# Side-chain variants of a nanobody directed at ribosomal protein uL22c

A surface that mixes exposed hydrophobic groups with charged ones poses a chemical problem: a binder must cover the former without leaving the latter deprived of both water and hydrogen-bond partners. The site considered here, on large ribosomal subunit protein uL22c from *Cryptomeria japonica*, displays tryptophan, methionine, serine and glutamate side chains along one helical stretch. All structures and binding outcomes below come from computational prediction, not from measurement.

Target sequence: MNRASTRKIRAVAKHVRMSSNKARRVAHQLRGCTYMEALSILNWMPHRACYPILKVLRSAAANAYHNMGIDKGFLFVLMAEVNEGPIFKRFRPRARGRGYPIQKPTCHISITLEDVTDSNSIMVKK

Starting nanobody: AVQLQASGGGFVQPGGSLRLSCAASGFTSSTSNMGWFRQAPGKEREFVSAITRIGGTTYYADSVKGRFTISRDNSKNTVYLQMNSLRAEDTATYYCAAQELNPSNPDEFKDYWGQGTQVTVSS

Predicted starting complex, target first:
Amino acid sequence: MNRASTRKIRAVAKHVRMSSNKARRVAHQLRGCTYMEALSILNWMPHRACYPILKVLRSAAANAYHNMGIDKGFLFVLMAEVNEGPIFKRFRPRARGRGYPIQKPTCHISITLEDVTDSNSIMVKK
Amino acid sequence: AVQLQASGGGFVQPGGSLRLSCAASGFTSSTSNMGWFRQAPGKEREFVSAITRIGGTTYYADSVKGRFTISRDNSKNTVYLQMNSLRAEDTATYYCAAQELNPSNPDEFKDYWGQGTQVTVSS
Repeated sequence: MNRASTRKIRAVAKHVRMSSNKARRVAHQLRGCTYMEALSILNWMPHRACYPILKVLRSAAANAYHNMGIDKGFLFVLMAEVNEGPIFKRFRPRARGRGYPIQKPTCHISITLEDVTDSNSIMVKK
Repeated sequence: AVQLQASGGGFVQPGGSLRLSCAASGFTSSTSNMGWFRQAPGKEREFVSAITRIGGTTYYADSVKGRFTISRDNSKNTVYLQMNSLRAEDTATYYCAAQELNPSNPDEFKDYWGQGTQVTVSS
């Protein structure tokens, strides 16, 4: 019974103003880290994508704590996915002649945390 | 108090190799991330590499990927940075750093910095 009750908590940020490729490079590197490790590492990494990913990570952990009573010290990153979102089209005016369109990509960032209380993963909480 | 002792710096020709090490002591928590930053004269300190304790996951700045390898020996609480194919732009003071994690307050962590070790890459 208890082995089938592994709890997963997901959070999503939609329409992040960033290309999916840039965000995916950072997000993908977080898989397998504990929540605490991922949170702190994102503060060291110099990538622009770190801030929106950090927000999604903290949101997923807060949901686990507030809605399910899960100790954040027992969470790890099971999945970190980035999907393409709508492309916003902007018009760049020019001094002579017609302007031209530019594209502003967006993406959707999702992070799934898993409660390691029911797994063999060792989370130090003492 | 957490203390970080970095060593292994020196002078090397372009294309050469050096191995930095950093021993940590004084952690009261059972877990930490460790890593390396560097600062060249007149520049801001920049991230080089990091490694987590539990997962052993490694992270690298784009400028060093494929040339530098971070590793750690948890039994000695020591982190290593193998620097291969060194270039003049790698010349900097290299600082060992650690993030002490707090299981009792998982949203908080403390950064600790060691003394720098000089790496000079010159012909």

Residues are numbered sequentially along each chain, not by an antibody scheme. In the starting model, binder Phe37, Phe47, Ala50, Ala97, Gln99 and Asp111 surround target Trp44. CDR2 lies against target Glu37, while CDR3 reaches target Met36 and Ser40. Each round mutates the parent sequence, meaning the best design up to that point, and is compared with it.

## Round 1: T57K/L101P

T57K/L101P leaves predicted binding about the same, and neither mutation is retained. In CDR2, Lys57 preserves threonine's contact with target Cys33 and adds a hydrogen bond to the target Arg31 backbone. In CDR3, Pro101 rests on target Met36 as leucine does. Hydrogen bonds from binder Arg53 to target Glu37 and from binder Gln99 to the target Ser40 backbone disappear, so gains and losses may cancel.

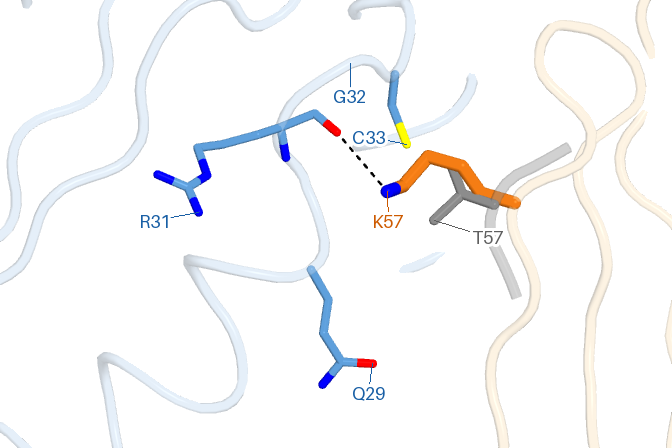
T57K near target Gln29, Arg31, Gly32 and Cys33, with the old side chain gray, the new one orange and target residues blue. The close-ups each come from a single predicted structure, whose polar contacts are dashed; the text follows the consensus of the predictions, so the two can differ.

## Round 2: N33H/I54K

N33H/I54K is predicted to impair binding severely and is discarded. In the parent sequence, Asn33 of CDR1 hydrogen-bonds to target Ser40 and the Glu37 backbone, while Ile54 of CDR2 lies against target Thr34 and Glu37. The variant cannot be placed reliably on the target, so its contacts offer no explanation.

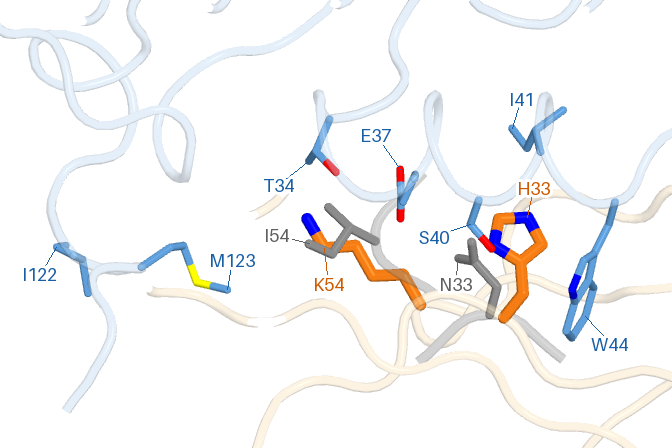
N33H/I54K with target Thr34, Glu37, Ser40, Ile41 and Trp44.

## Round 3: S32Y

S32Y underperforms by a wide margin in silico and is dropped. Ser32 of CDR1 has no persistent partner, whereas tyrosine reaches target Met36. Elsewhere, binder Arg53 loses its backbone hydrogen bond to target Glu37, and binder Tyr59 its bond to the target Gln29 backbone. Although other contacts form, accommodating the ring in this sequence may disturb CDR2.

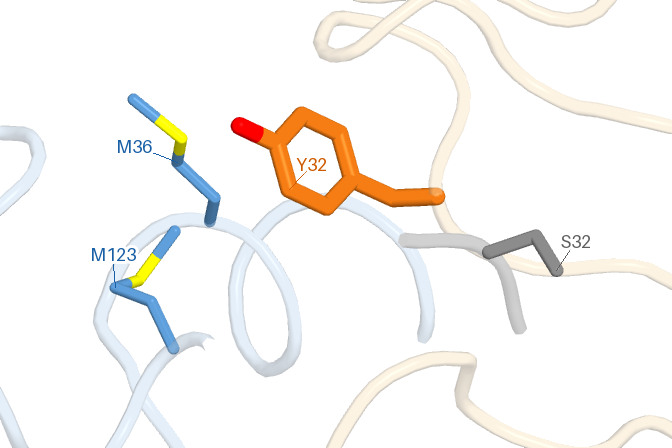
S32Y with target Met36 and Met123.

## Round 4: T57K/P103L

T57K/P103L is predicted to improve binding and becomes the parent sequence. Binder Lys57 again adds a hydrogen bond to the target Arg31 backbone. In CDR3, Pro103 only grazes target Met36, while leucine packs against it, a natural pairing of nonpolar side chains. The neutral result of round 1 hints that Leu103 matters, but neither mutation is tested alone.

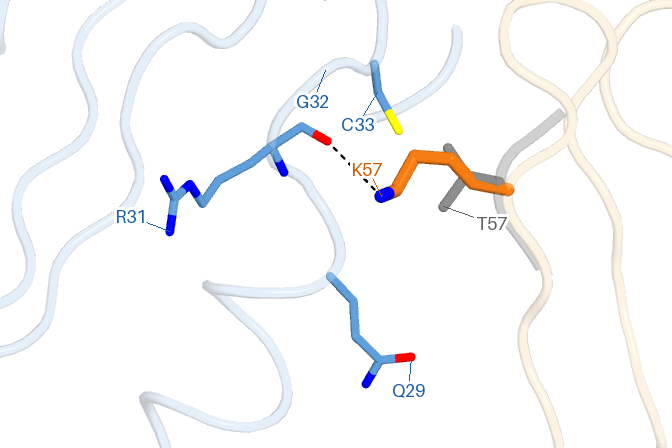
T57K beside target Gln29, Arg31, Gly32 and Cys33.

## Round 5: N33A

N33A performs on a par with the parent sequence in silico and is not adopted. The binder gives up asparagine's hydrogen bonds to target Glu37 and Ser40, and the alanine methyl group meets target Trp44 instead. Neighboring binder Ser32 now bonds to target Ser40, which may help make the amide dispensable.

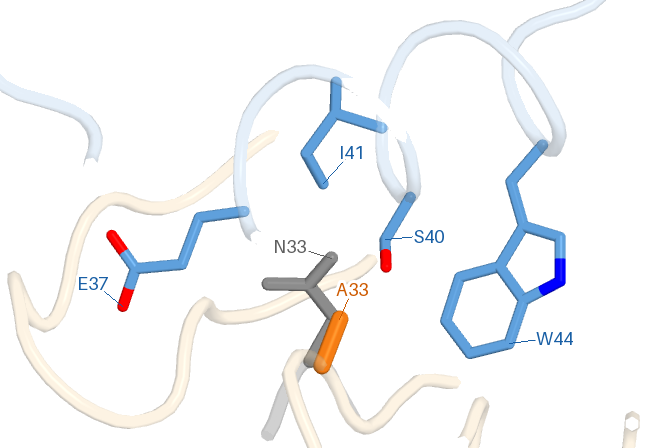
N33A with target Glu37, Ser40, Ile41 and Trp44.

## Round 6: S32Y/N33A

With S32Y/N33A, predicted binding is essentially unchanged, and the parent sequence stands. Binder Tyr32 exchanges the hydrogen bond that serine now makes to target Glu37 for packing on target Met36 and Glu37, while binder Ala33 meets target Trp44. The large penalty of round 3 is absent. A smaller neighbor may leave room for the ring, although Lys57 and Leu103 also distinguish this binder.

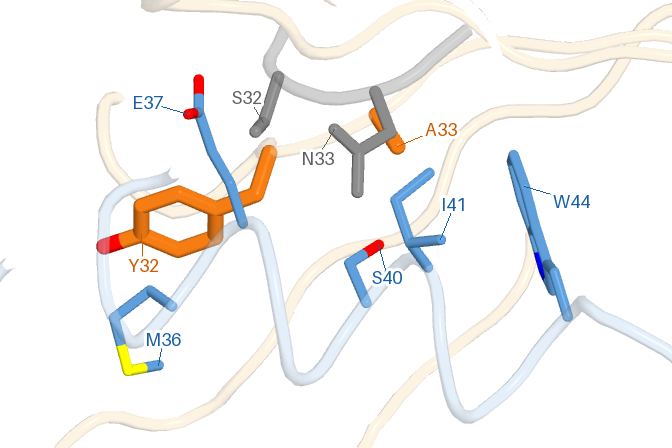
S32Y/N33A with target Met36, Glu37, Ser40, Ile41 and Trp44.

## Round 7: I54F/L103P

I54F/L103P underperforms in silico and is set aside. Binder position 54 leaves target Thr34 and Glu37 for Val124, and the restored binder Pro103 leaves target Met36 for Lys125 and Lys126. Contacts thus move from the helical site toward the target's C-terminal tail, apparently a poor exchange. The effects of the two mutations cannot be separated.

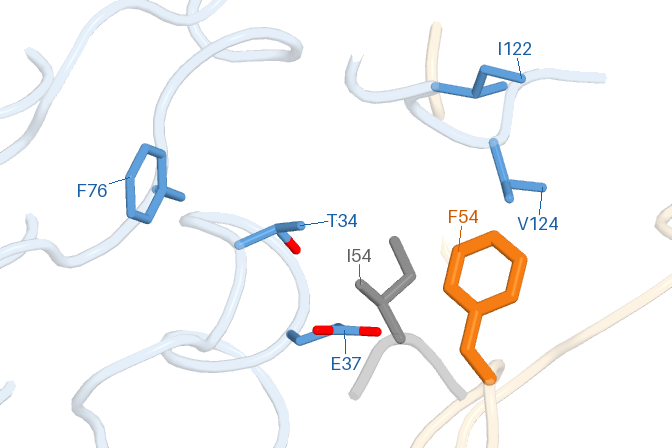
I54F with target Thr34, Glu37, Phe76, Ile122 and Val124.

## Round 8: R53W

R53W is predicted to impair binding, so arginine stays. Either residue at this CDR2 position bonds to target Glu37 through the binder backbone, and the direct contacts do not explain the result. The effect may be indirect: binder Thr31 and Ile54 gain contacts with the target's tail while binder Asn33 disengages from target Glu37.

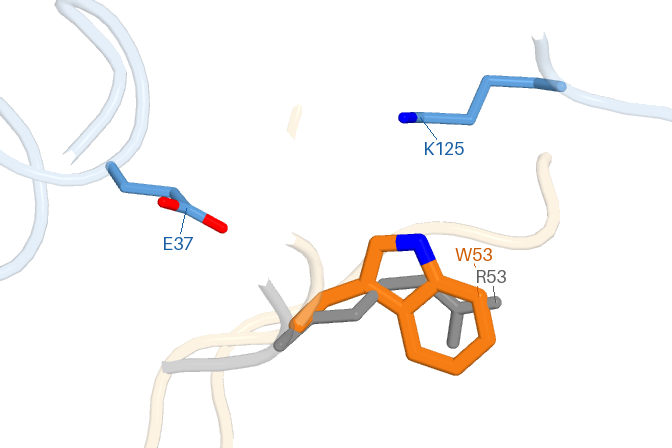
R53W with target Glu37 and Lys125.

## Round 9: G55T

G55T slightly outperforms the parent sequence in silico and is carried forward. Glycine at this CDR2 position has no stable contact. Threonine packs against target Cys33 and Glu37 and hydrogen-bonds to the latter through both backbone and side chain. A hydroxyl donor suits a carboxylate, though the loss of binder Asn33's contacts with that same glutamate may limit the benefit.

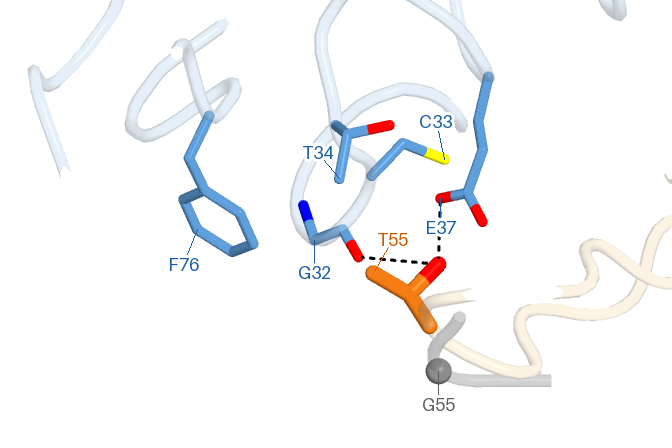
G55T with target Gly32, Cys33, Thr34, Glu37 and Phe76.

## Round 10: Q99T/N102G

Q99T/N102G makes no appreciable difference to predicted binding and is not kept. In CDR3, the shorter Thr99 still hydrogen-bonds to target Ser40 but lacks glutamine's packing on target Ser40 and Trp44. Binder position 102 only brushes target Met36 in either form. New contacts from binder Asn33 to target Glu37 and Trp44 may compensate.

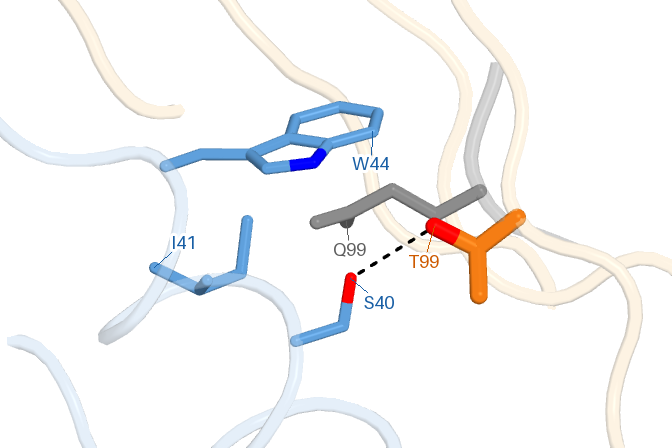
Q99T with target Ser40, Ile41 and Trp44.

## Round 11: T55H/D107V

T55H/D107V is predicted to impair binding slightly, leaving the parent sequence in place. Binder His55 retains threonine's contacts and also reaches target Phe76 and the Met123 backbone. In CDR3, Val107 touches target Leu39 but forfeits aspartate's hydrogen bond to target Tyr35 and salt bridge to target Lys72. Those losses could contribute, as could binder Lys57 lifting away from target Gly32 and Cys33.

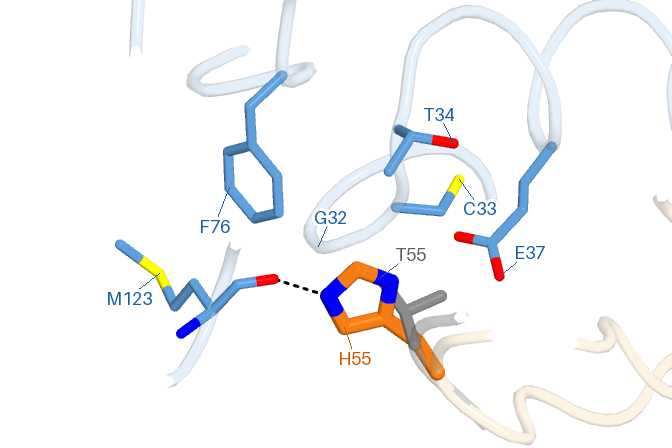
T55H with target Cys33, Glu37, Phe76 and Met123.

## Round 12: N33H

N33H underperforms in silico and is rejected. Binder Asn33 hydrogen-bonds to target Ser40, whereas histidine lies against target Ser40, Ile41 and Trp44 without that bond. Because alanine also lacks the bond and is tolerated, bulk is the likelier cause. Consistent with crowding, binder Thr52 loses contact with target Ile41.

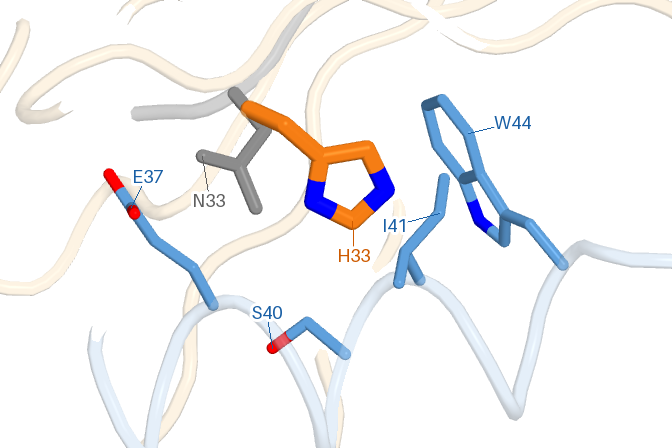
N33H with target Glu37, Ser40, Ile41 and Trp44.

## Round 13: M34V/A97F

M34V/A97F is predicted to impair binding greatly and is not retained. Position 34 of CDR1 remains marginal to target Trp44, while position 97 of CDR3 contacts it as either alanine or phenylalanine. A phenyl ring plausibly overfills the pocket around the indole, and the salt bridge from binder Asp62 to target Arg25 is also lost. An effect of Val34 on the nanobody's internal packing cannot be excluded.

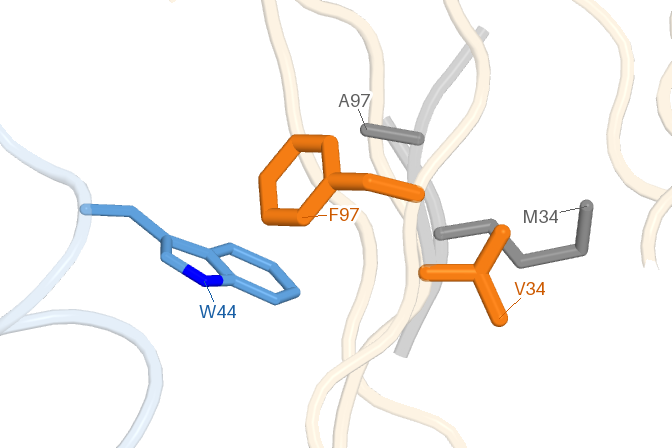
M34V/A97F with target Trp44.

## Round 14: K57E/Q99W

K57E/Q99W underperforms drastically in silico and is discarded. In the parent sequence, Lys57 lies on target Gly32 and Cys33, and binder Gln99 engages target Ser40 and Trp44. No trustworthy arrangement emerges for the variant, so any explanation is conjecture. Glutamate may be unwelcome near the loop's backbone carbonyls, or tryptophan may be too large beside the helix.

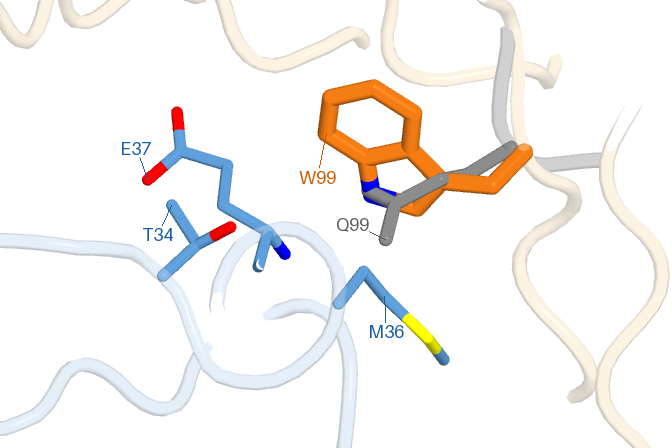
Q99W with target Thr34, Met36 and Glu37, the old binder superimposed on the new pose.

## Round 15: M34L/I54K

Predicted binding holds steady with M34L/I54K, and the parent sequence is unchanged. Binder Leu34, like methionine, scarcely reaches target Trp44. Binder Lys54 loses isoleucine's packing on target Glu37 and Met123 but keeps the Thr34 contact and the backbone hydrogen bond to Glu37. Together with round 12, this tolerance points to His33 as the likelier liability in round 2, although the backgrounds differ.

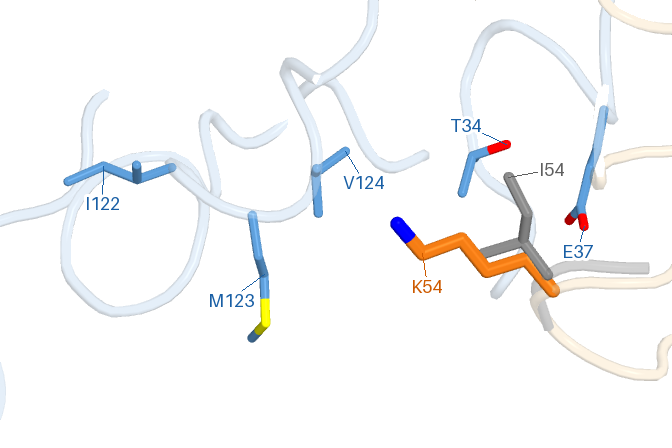
I54K with target Thr34, Glu37, Ile122, Met123 and Val124.

## Round 16: S32Y/N33A

S32Y/N33A is predicted to improve binding and becomes the parent sequence. Binder Tyr32 covers target Met36 and Glu37, where serine has no lasting contact, and binder Ala33 trades a hydrogen bond to target Ser40 for packing on target Trp44.

The same pair is neutral in round 6, and the only sequence difference is binder Thr55. With threonine present, binder Ser32 and Asn33 no longer hydrogen-bond to target Glu37, so replacing them presumably sacrifices less while supplying the same packing.

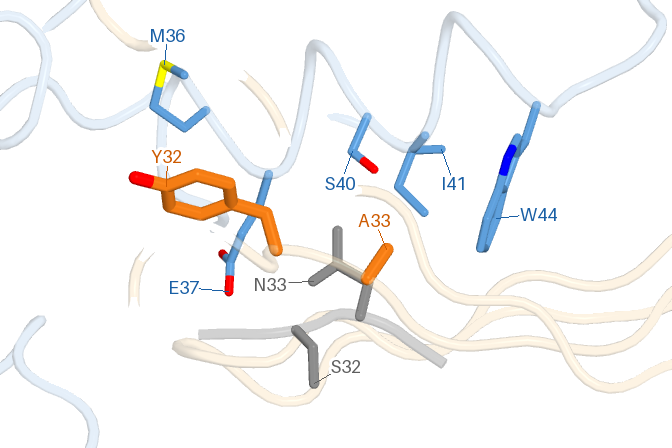
S32Y/N33A beside target Met36, Glu37, Ser40, Ile41 and Trp44.

## Round 17: D107Y

D107Y roughly matches the parent sequence in silico and is not adopted. Binder Asp107 now forms a salt bridge with target Arg58, whereas tyrosine finds no consistent partner. This ion pair seems to contribute little, as is common for solvent-exposed charges, though new backbone hydrogen bonds from CDR2 to target Lys126 could mask a loss.

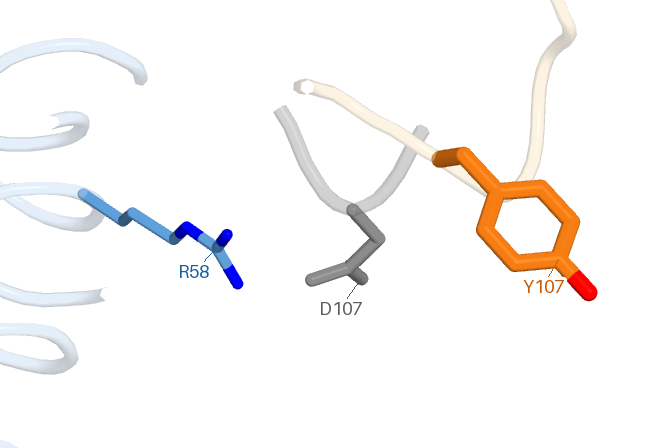
D107Y with target Arg58.

## Round 18: K57F

K57F is predicted to impair binding, and lysine is retained. Binder Lys57 lies along target Gly32 and Cys33 and donates hydrogen bonds to the target backbone at Gln29 and Arg31. Phenylalanine keeps only the Gly32 contact. Its ring has no donor for those carbonyls, which probably accounts for part of the decline.

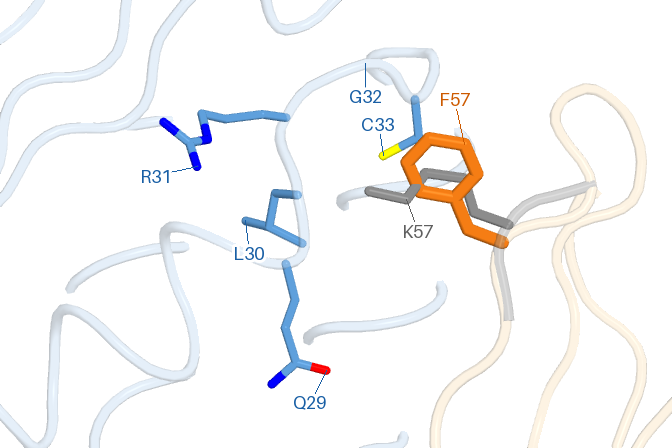
K57F with target Gln29, Leu30, Arg31, Gly32 and Cys33.

## Round 19: T28Q/T52H

T28Q/T52H underperforms heavily in silico and is rejected. Position 28 of CDR1 has no regular target contact in either form. In CDR2, Thr52 fits against target Glu37 and Ile41, while histidine exchanges Ile41 for Ser40, to which it hydrogen-bonds. Binder Ala33 comes away from target Trp44, and binder Ile54 loses its backbone bond to target Glu37. Crowding by His52 is the more plausible cause, though it is not isolated.

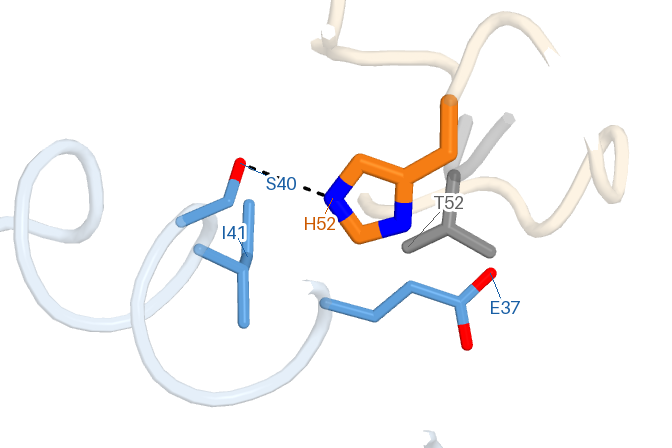
T52H with target Glu37, Ser40 and Ile41.

## The highest-ranked design

The round 16 variant, S32Y/N33A/G55T/T57K/P103L relative to the start, ranks highest. It far outperforms the starting nanobody in silico, and its interface is modelled with confidence.

Final sequence: AVQLQASGGGFVQPGGSLRLSCAASGFTSSTYAMGWFRQAPGKEREFVSAITRITGKTYYADSVKGRFTISRDNSKNTVYLQMNSLRAEDTATYYCAAQELNLSNPDEFKDYWGQGTQVTVSS

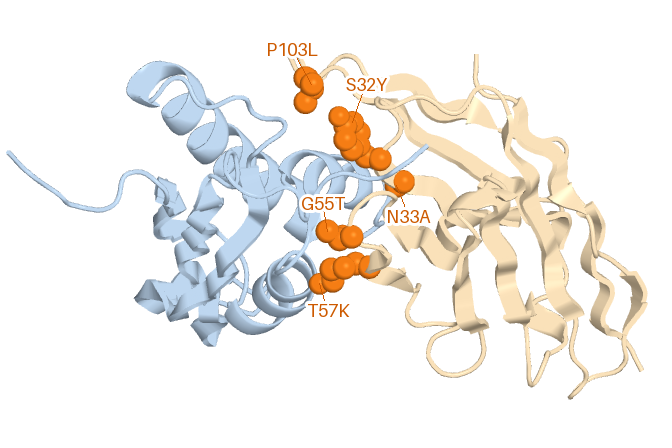
The whole final complex, with the target pale blue, the binder pale orange and side chains that differ from the start as orange spheres.

## What the target asks of a binder

The predictions favor a pocket for target Trp44 lined by aromatic binder Phe37 and Phe47 and small Ala33, Ala50 and Ala97, with binder Asp111 accepting a hydrogen bond from the indole. Beside it, a modest polar residue at binder position 99, glutamine or threonine, serves target Ser40. Target Met36 takes a nonpolar cover from binder Leu101, Leu103 and Tyr32, although the tyrosine is favored only in company with Ala33 and Thr55.

On the polar side, the models favor hydrogen-bond donors. The binder backbone at positions 53 to 55 and the Thr55 hydroxyl hold target Glu37, while binder Lys57 and Tyr59 address the target backbone around Gln29 and Arg31. There is more latitude at binder position 54, which accepts lysine, and at 107, whose salt bridge appears optional.

The predictions disfavor histidine at binder position 33, tryptophan at 53 and phenylalanine at 57. On the less certain evidence of paired mutations, they also argue against bulky rings at 52, 97 and 99, and against trading helix contacts for the target's tail. Overall, they favor compact side chains where the helix sits closest, with larger hydrophobic groups and well-placed donors around it.